# Mutating a minibinder against a Rieske domain protein

How can a small helical protein grip a surface where exposed hydrophobic side chains lie among charges and polar loops? It has to cover the greasy parts while replacing the water that the polar groups give up. The surface here belongs to a Rieske domain-containing protein from Candidatus Marinimicrobia, and the binder has 70 residues.

Target sequence: MTNQDAWTNVCPVRDIPKGEGRNFMINGLNVVIFHSNKGFFCRSGLCKHNNVKLELGRISGDVVTCPFHNWQYQISTGKGVSPDWTQLDCYPLEIRSDDIWVQAGKPHNAMDDAIDTSRYNW

Starting binder: GPGPSLSPADYRRFREGVLRILRRRARRGEFNFTEEVAVDYFTEYFPDRRLARIVRRVYRKVRREAAAAR

Here is the predicted structure of the unmutated complex.
């Protein structure tokens, strides 16, 4: 059984009101959980342009706009809206007993020199 | 797009995002981290001296708001 097959209980659904996104570190992977007008979705957490955390973006309906250079993504598909040639990684998400569960793959090395901010519920 | 080159509008939108997130933490009674932790969190993947300054100023603003609300 690998971490890629494991589901992680991330947070209660109430922690992410509609129109918000929140970044989490799950198994070394930075993901964002969005609550768009189409539901809850888990995507790669960093903008593909400048690696800014997408929780900083503004959500309108099912579109998140990154604060840097207005790169936009459709939340429900992860596909770039502007520019339309980019794509966020998509991870399975389930709601179980009012909690959000995510199956995020084991992705990459964590940054060695960062202050550990993962213990805070951002 | 250009790597570290950010427009004034980019800095403004970043500020608004940080402000929104820190105010959320304060409303939930979860504003229990230092200014330095906040700076590291918001700039860890895009280090920039002006972004760090923005985070510090917003952190201090929200801390004052939270203190005044008590």

Every structure and outcome below is computed, and none has been confirmed by experiment. Each step mutates the best design so far, called the parent sequence, and is judged against it. Mutations come in pairs, so neither partner can be credited alone.

## Step 1: L6F + R25K

L6F + R25K seems to hurt predicted binding. In the parent sequence, L6 in the binder's opening loop rests against target F68, while R25 in helix 1 has no lasting contact. The variant cannot be placed reliably, so contacts offer no explanation.

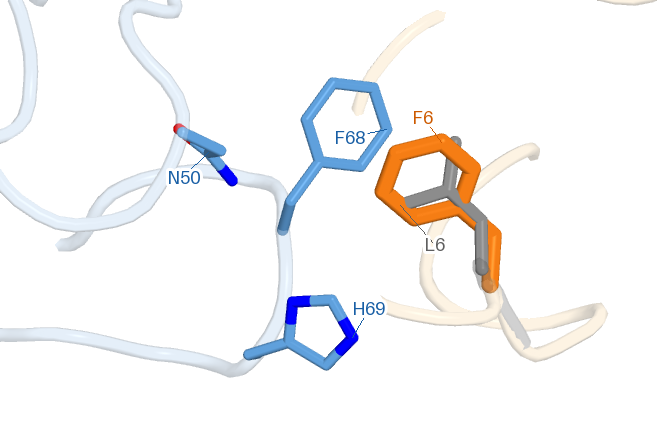
L6F near target N50, F68 and H69, with the old side chain gray, the new one orange and target residues blue. Each close-up shows one of several predicted models, with close polar atoms joined by dashes; some don't hold up in repeat predictions, and the text doesn't count them.

## Step 2: A9E + F14Y

Variant A9E + F14Y behaves as an improved binder in the prediction. Both sites are in helix 1, and position 9 stays clear of the target. Y14 keeps phenylalanine's contacts with target L56 and F68 and also reaches V52, plausibly covering more hydrophobic surface. Both mutations enter the parent sequence.

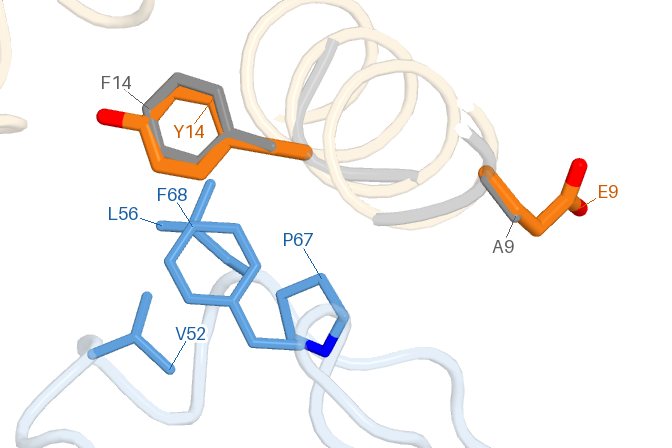
F14Y and A9E, with target V52, L56, P67 and F68.

## Step 3: D10F + R24Y

In the D10F + R24Y variant, the modelled interaction is greatly weakened, with no dependable placement. In helix 1, D10 ordinarily touches target F68 and hydrogen-bonds to the H69 backbone, while R24 forms a salt bridge with target E20. Removing these charged groups probably costs polar anchoring. The pair is dropped.

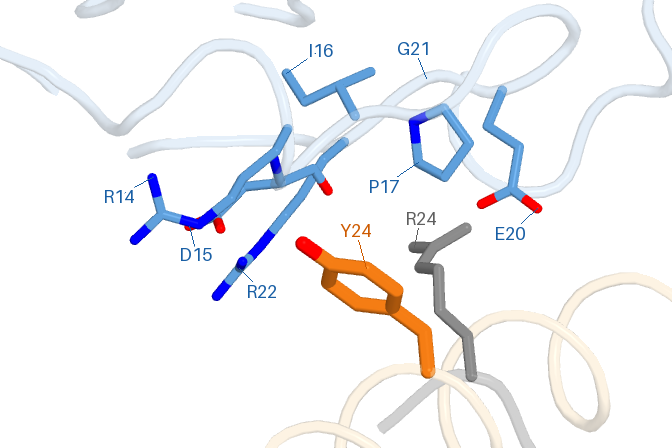
R24Y beside target E20, G21 and R22.

## Step 4: E30L + Y45M

After E30L + Y45M, the binder is expected to bind far more loosely. Its loop residue Y45 hydrogen-bonds to target N30 and lies against L46, N51 and K53, whereas methionine retains only L46. Binder L30 also loses glutamate's faint contact with target R22. The thinner interface may explain the decline, and the parent sequence stays.

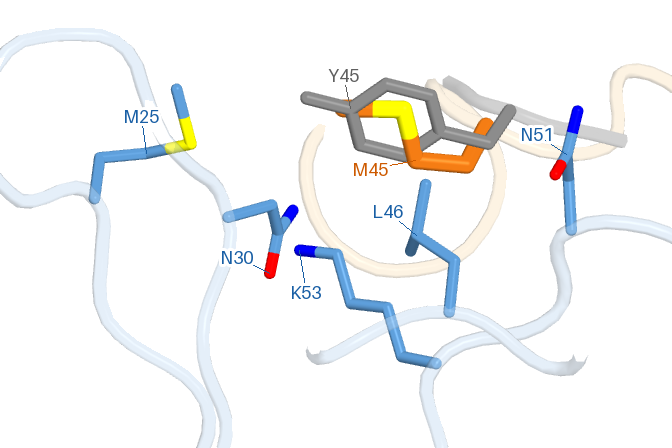
Y45M among target N30, L46, N51 and K53.

## Step 5: Y45A + F46N

In silico, Y45A + F46N should sharply lower affinity. Binder A45 reaches only target N51. Next door, N46 trades phenylalanine's packing against target N50 and F68 for a hydrogen bond to the N50 backbone, apparently poor compensation for removing both rings. Neither mutation is kept.

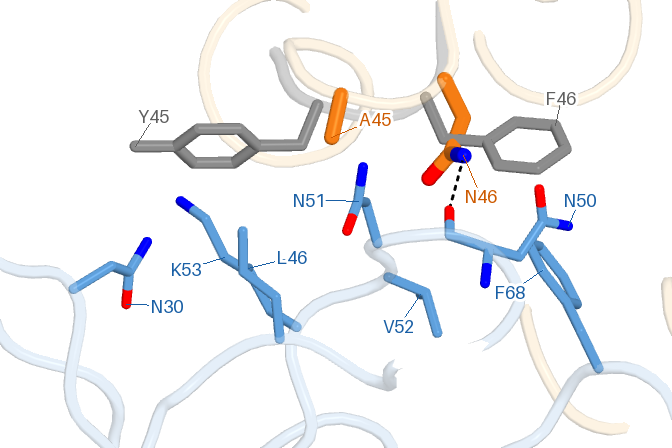
Y45A and F46N, with target N50, N51, K53 and F68.

## Step 6: I21M + E44L

For predicted binding, the I21M + E44L variant is severely impaired. In the parent sequence, I21 in helix 1 sits against target E55 and L56, and E44 in helix 2 forms a salt bridge with target K53. Leucine cannot supply that charge, though the variant's position is too uncertain to confirm a cause.

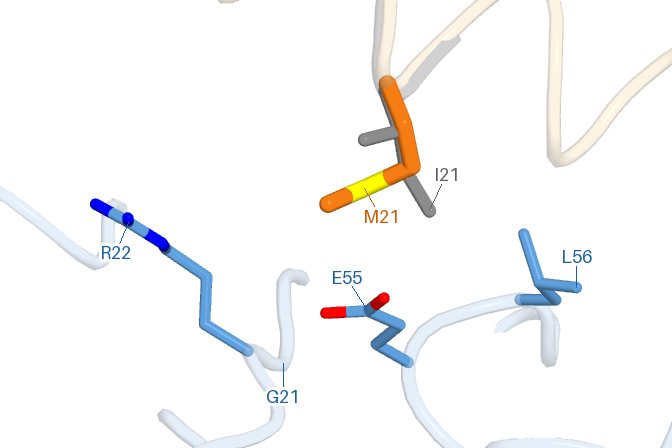
I21M near target E55 and L56.

## Step 7: E30T + L51F

E30T + L51F seems to hurt modelled binding badly. Binder F51, in helix 3, meets target F68 just as leucine does. T30 loses a marginal contact with target R22, and binder E44 stops nestling against target K53. These modest changes do not explain so large a loss, and the pair is discarded.

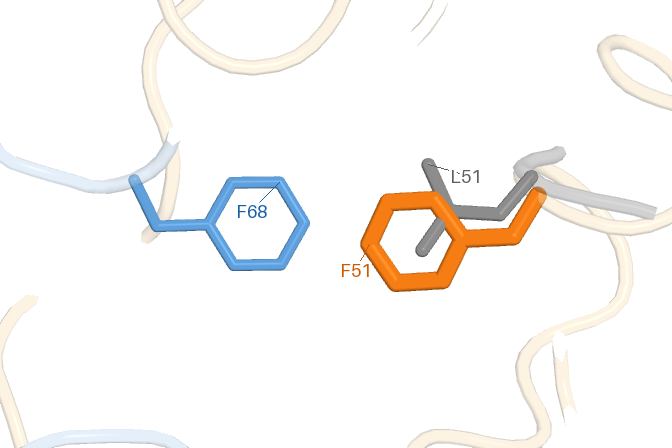
L51F beside target F68.

## Step 8: L6Y + Y14F

Variant L6Y + Y14F behaves as a heavily compromised binder in the model. Binder Y6 adds target H69 to its F68 contact, but F14 gives up target V52, and binder E44 loses its packing with target K53. This fits a preference for tyrosine at 14, a dislike of rings at 6, or both. The parent sequence stands.

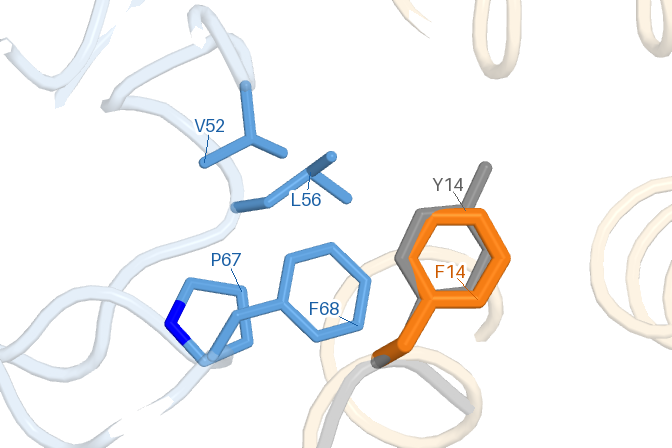
Y14F with target V52, L56, P67 and F68.

## Step 9: G17N + Y45L

In the G17N + Y45L variant, the predicted interaction is much weaker, and no trustworthy arrangement emerges. Binder G17 in helix 1 grazes target L56, where a side chain might crowd the interface. Leucine at 45 cannot reproduce tyrosine's hydrogen bond to target N30. Both mutations are left behind.

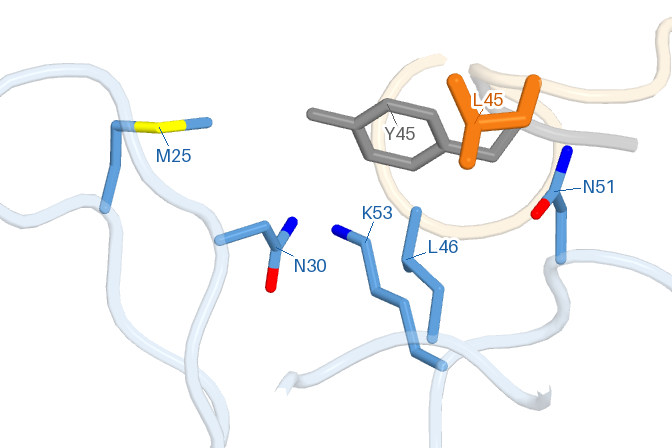
Y45L near target N30, L46, N51 and K53, with the variant laid onto the earlier design's pose.

## Step 10: E44M + Y45I

After E44M + Y45I, the binder is predicted to bind much more loosely, and its placement is unresolved. Both original side chains meet target K53, with E44 supplying the opposite charge. Purely nonpolar replacements probably suit this lysine and nearby N30 poorly. The parent sequence is retained.

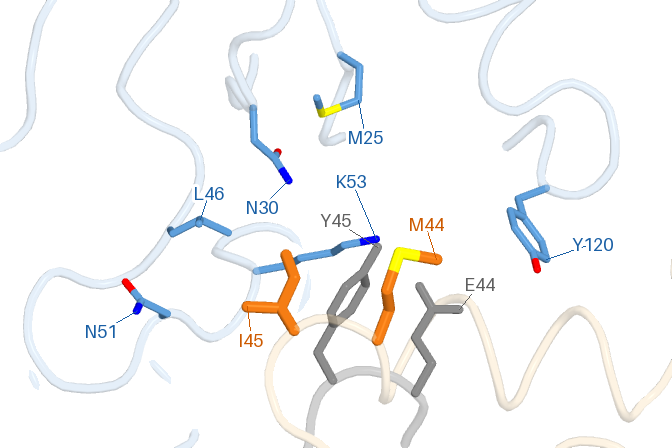
Y45I and E44M near target N30, L46, N51 and K53.

## Step 11: V18I + L51E

In silico, V18I + L51E should lower affinity substantially. Binder I18 in helix 1 still meets target L56, and E51 still meets target F68, but binder Y45 loses target K53. Putting a carboxylate against a hydrophobic ring may be costly even when contact persists. The pair is rejected.

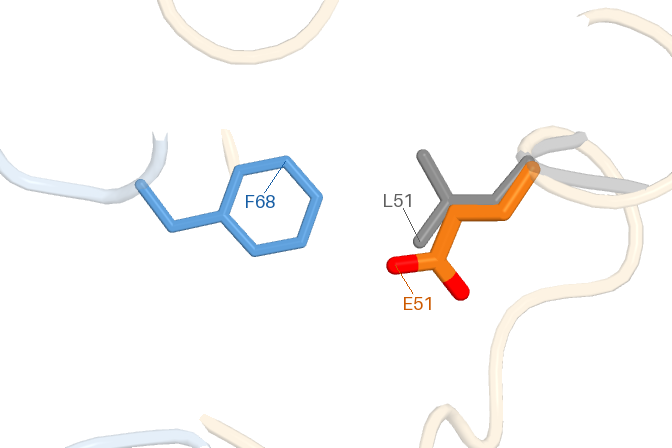
L51E beside target F68, with the old binder laid onto the new pose.

## Step 12: S5P + R28Y

Predicted binding of the S5P + R28Y variant is improved. Binder P5 only brushes target H69, where serine makes a backbone hydrogen bond. In helix 1, R28 touches target D15 but sits near the positive R22, while Y28 just skims P17. Relieved repulsion or a stiffer opening loop could account for the gain. Both mutations are carried forward.

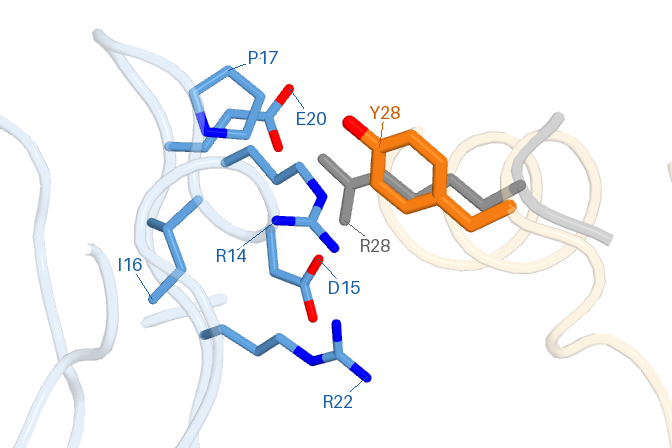
R28Y near target D15, P17 and R22.

## Step 13: R24M + Y41F

R24M + Y41F seems very damaging to computed binding, leaving no credible docked structure. Binder R24 normally pairs with target E20 and hydrogen-bonds to the G21 backbone. Y41, in helix 2, lies along target K53 and E55 and hydrogen-bonds to both. Stripping the side chains' polar ends is a plausible cause, and the parent sequence stays.

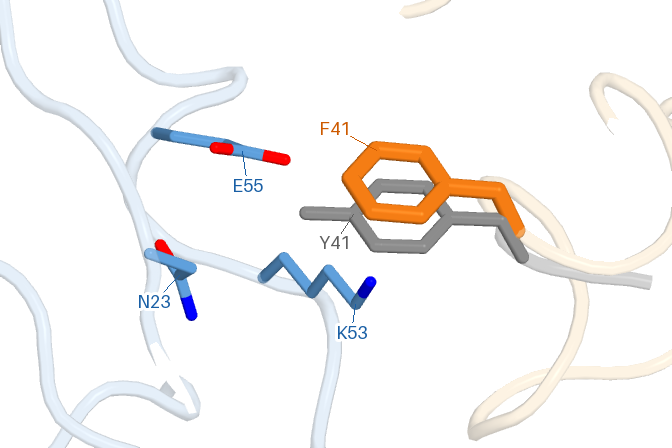
Y41F beside target N23, K53 and E55.

## Step 14: D10E + F46L

Variant D10E + F46L behaves as a compromised binder in the prediction. Binder E10 preserves aspartate's contacts with target F68 and H69, while L46 keeps target F68 but loses N50. The binder shifts, and its R13 loses a hydrogen bond to the target's P67 backbone. Even conservative changes in length and shape can apparently disturb the fit. Neither is adopted.

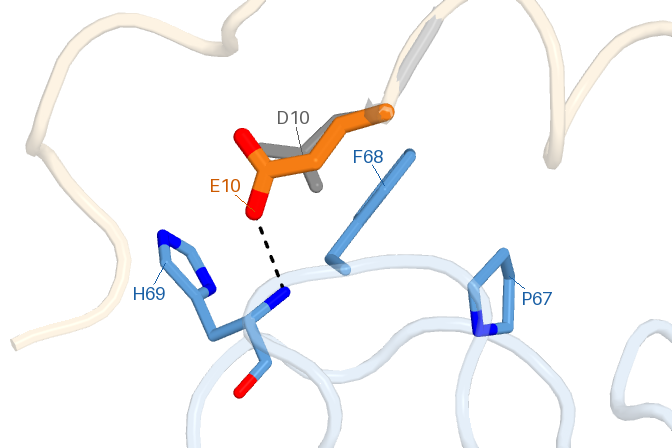
D10E with target P67, F68 and H69, the old binder laid onto the new pose.

## Step 15: L6I + F42L

In the L6I + F42L variant, the computed interaction is weakened. Binder I6 maintains contact with target F68, but L42 in helix 2 scarcely reaches target L56, which phenylalanine covers. Binder Y14 gains target P67, while E44 loses packing against target K53. Poorer coverage of L56 may contribute, and the pair is dropped.

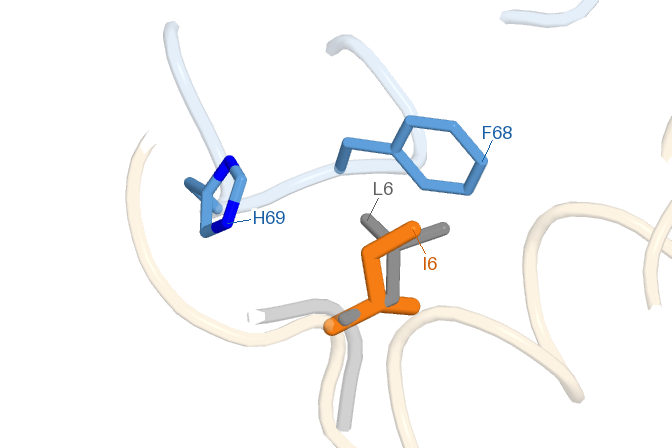
L6I next to target F68 and H69.

## Step 16: P8E + Y45E

After P8E + Y45E, the binder is expected to bind about as before. Position 8, in helix 1, remains away from the target. Binder E45 keeps tyrosine's contacts with target L46, N51 and K53, hydrogen-bonds to N30 and forms a salt bridge with K53, although binder E44 loses packing there. A polar-tipped side chain thus appears able to replace the ring. Without a gain, the parent sequence stands.

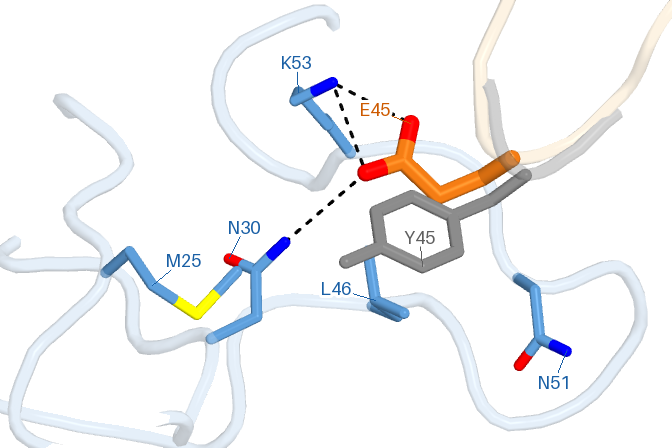
Y45E among target N30, L46, N51 and K53.

## Step 17: G3L + R13N

In silico, G3L + R13N should raise affinity. In the opening loop, L3 reaches target N50, where glycine has no stable contact. In helix 1, N13 still touches target P67 but exchanges arginine's hydrogen bonds to the P67 backbone and N70 for one to R58. The binder shifts, and its E44 loses packing with target K53. Broader coverage or the new hydrogen bond may help, and both mutations join the parent sequence.

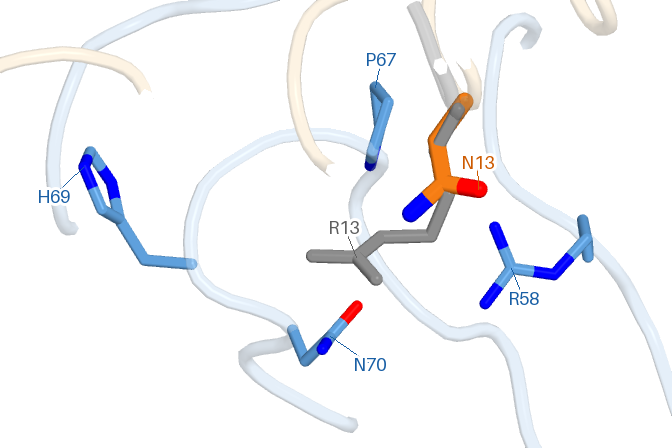
R13N with target R58, P67, H69 and N70.

## Step 18: R25W + Y41I

In modelled binding, the R25W + Y41I variant is strongly impaired. Binder W25 removes a positive charge near target R22 but hardly touches it. I41 only grazes target K53, losing tyrosine's hydrogen bonds and its contact with E55, and the binder moves. Those losses probably outweigh any relief from repulsion, and the pair is discarded.

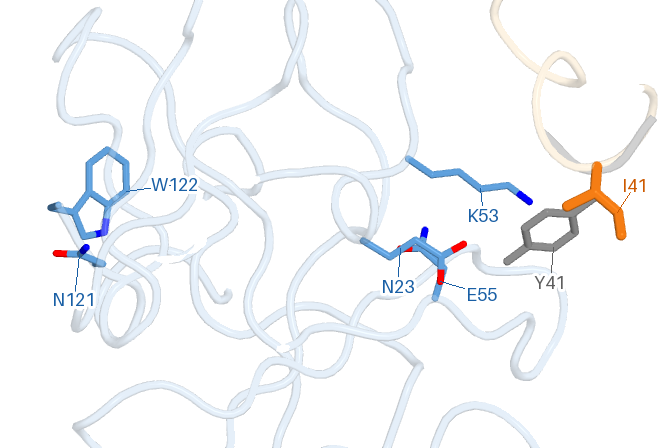
Y41I near target N23, K53 and E55.

## Step 19: N13R + Y28F

N13R + Y28F seems not to matter for predicted binding. Binder R13 swaps the hydrogen bond to target R58 for its earlier ones to P67 and N70. F28 settles against target D15 and P17, and binder R24 gains a hydrogen bond to the target's G21 backbone. Either residue may serve at 13, unless the mutations offset each other. The parent sequence is unchanged.

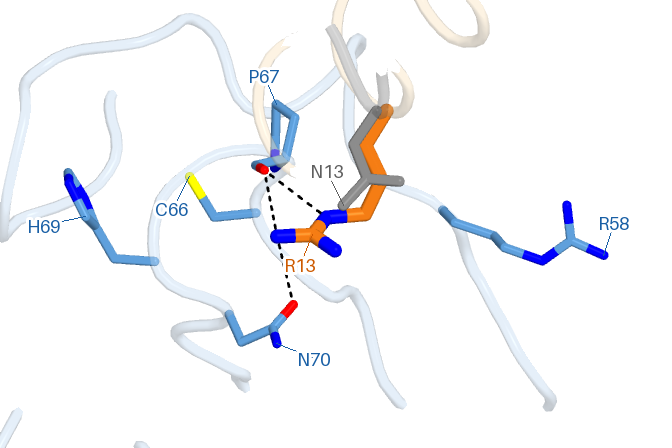
N13R with target R58, P67, H69 and N70.

## The resulting design

The best design comes from step 17 and carries G3L + S5P + A9E + R13N + F14Y + R28Y. It is predicted to bind far better than the start, with a confidently modelled interface.

Final binder: GPLPPLSPEDYRNYREGVLRILRRRARYGEFNFTEEVAVDYFTEYFPDRRLARIVRRVYRKVRREAAAAR

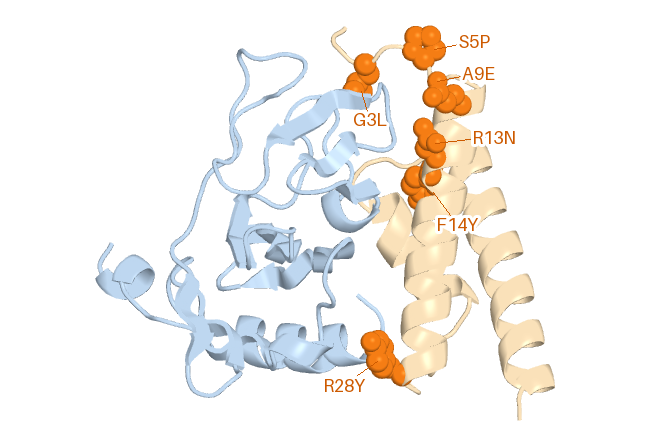
The final complex, with the target pale blue, the binder pale orange and side chains that differ from the start as orange spheres.

## What this target wants

The predictions favor hydrophobic cover for target F68 and L56. Binder L6, F46 and L51 gather around F68, while V18, I21 and F42 meet L56, and Y14 spans both.

Around this core, they favor specific polar partners: binder D10 for the target's H69 backbone, R20 for the backbone from E55 to G57, R24 for E20, Y41 for K53 and E55, and E44 for K53. Binder position 45 appears to need reach and a polar tip, from tyrosine or glutamate, while 13 accommodates asparagine or arginine. Leucine at 3, proline at 5 and an uncharged ring at 28 accompany the better designs.

With the caution that every mutation has a partner, the predictions argue against nonpolar replacements at binder positions 10, 24, 41, 44 and 45, rings at 6, smaller side chains at 42 and 46, and a charge or ring at 51.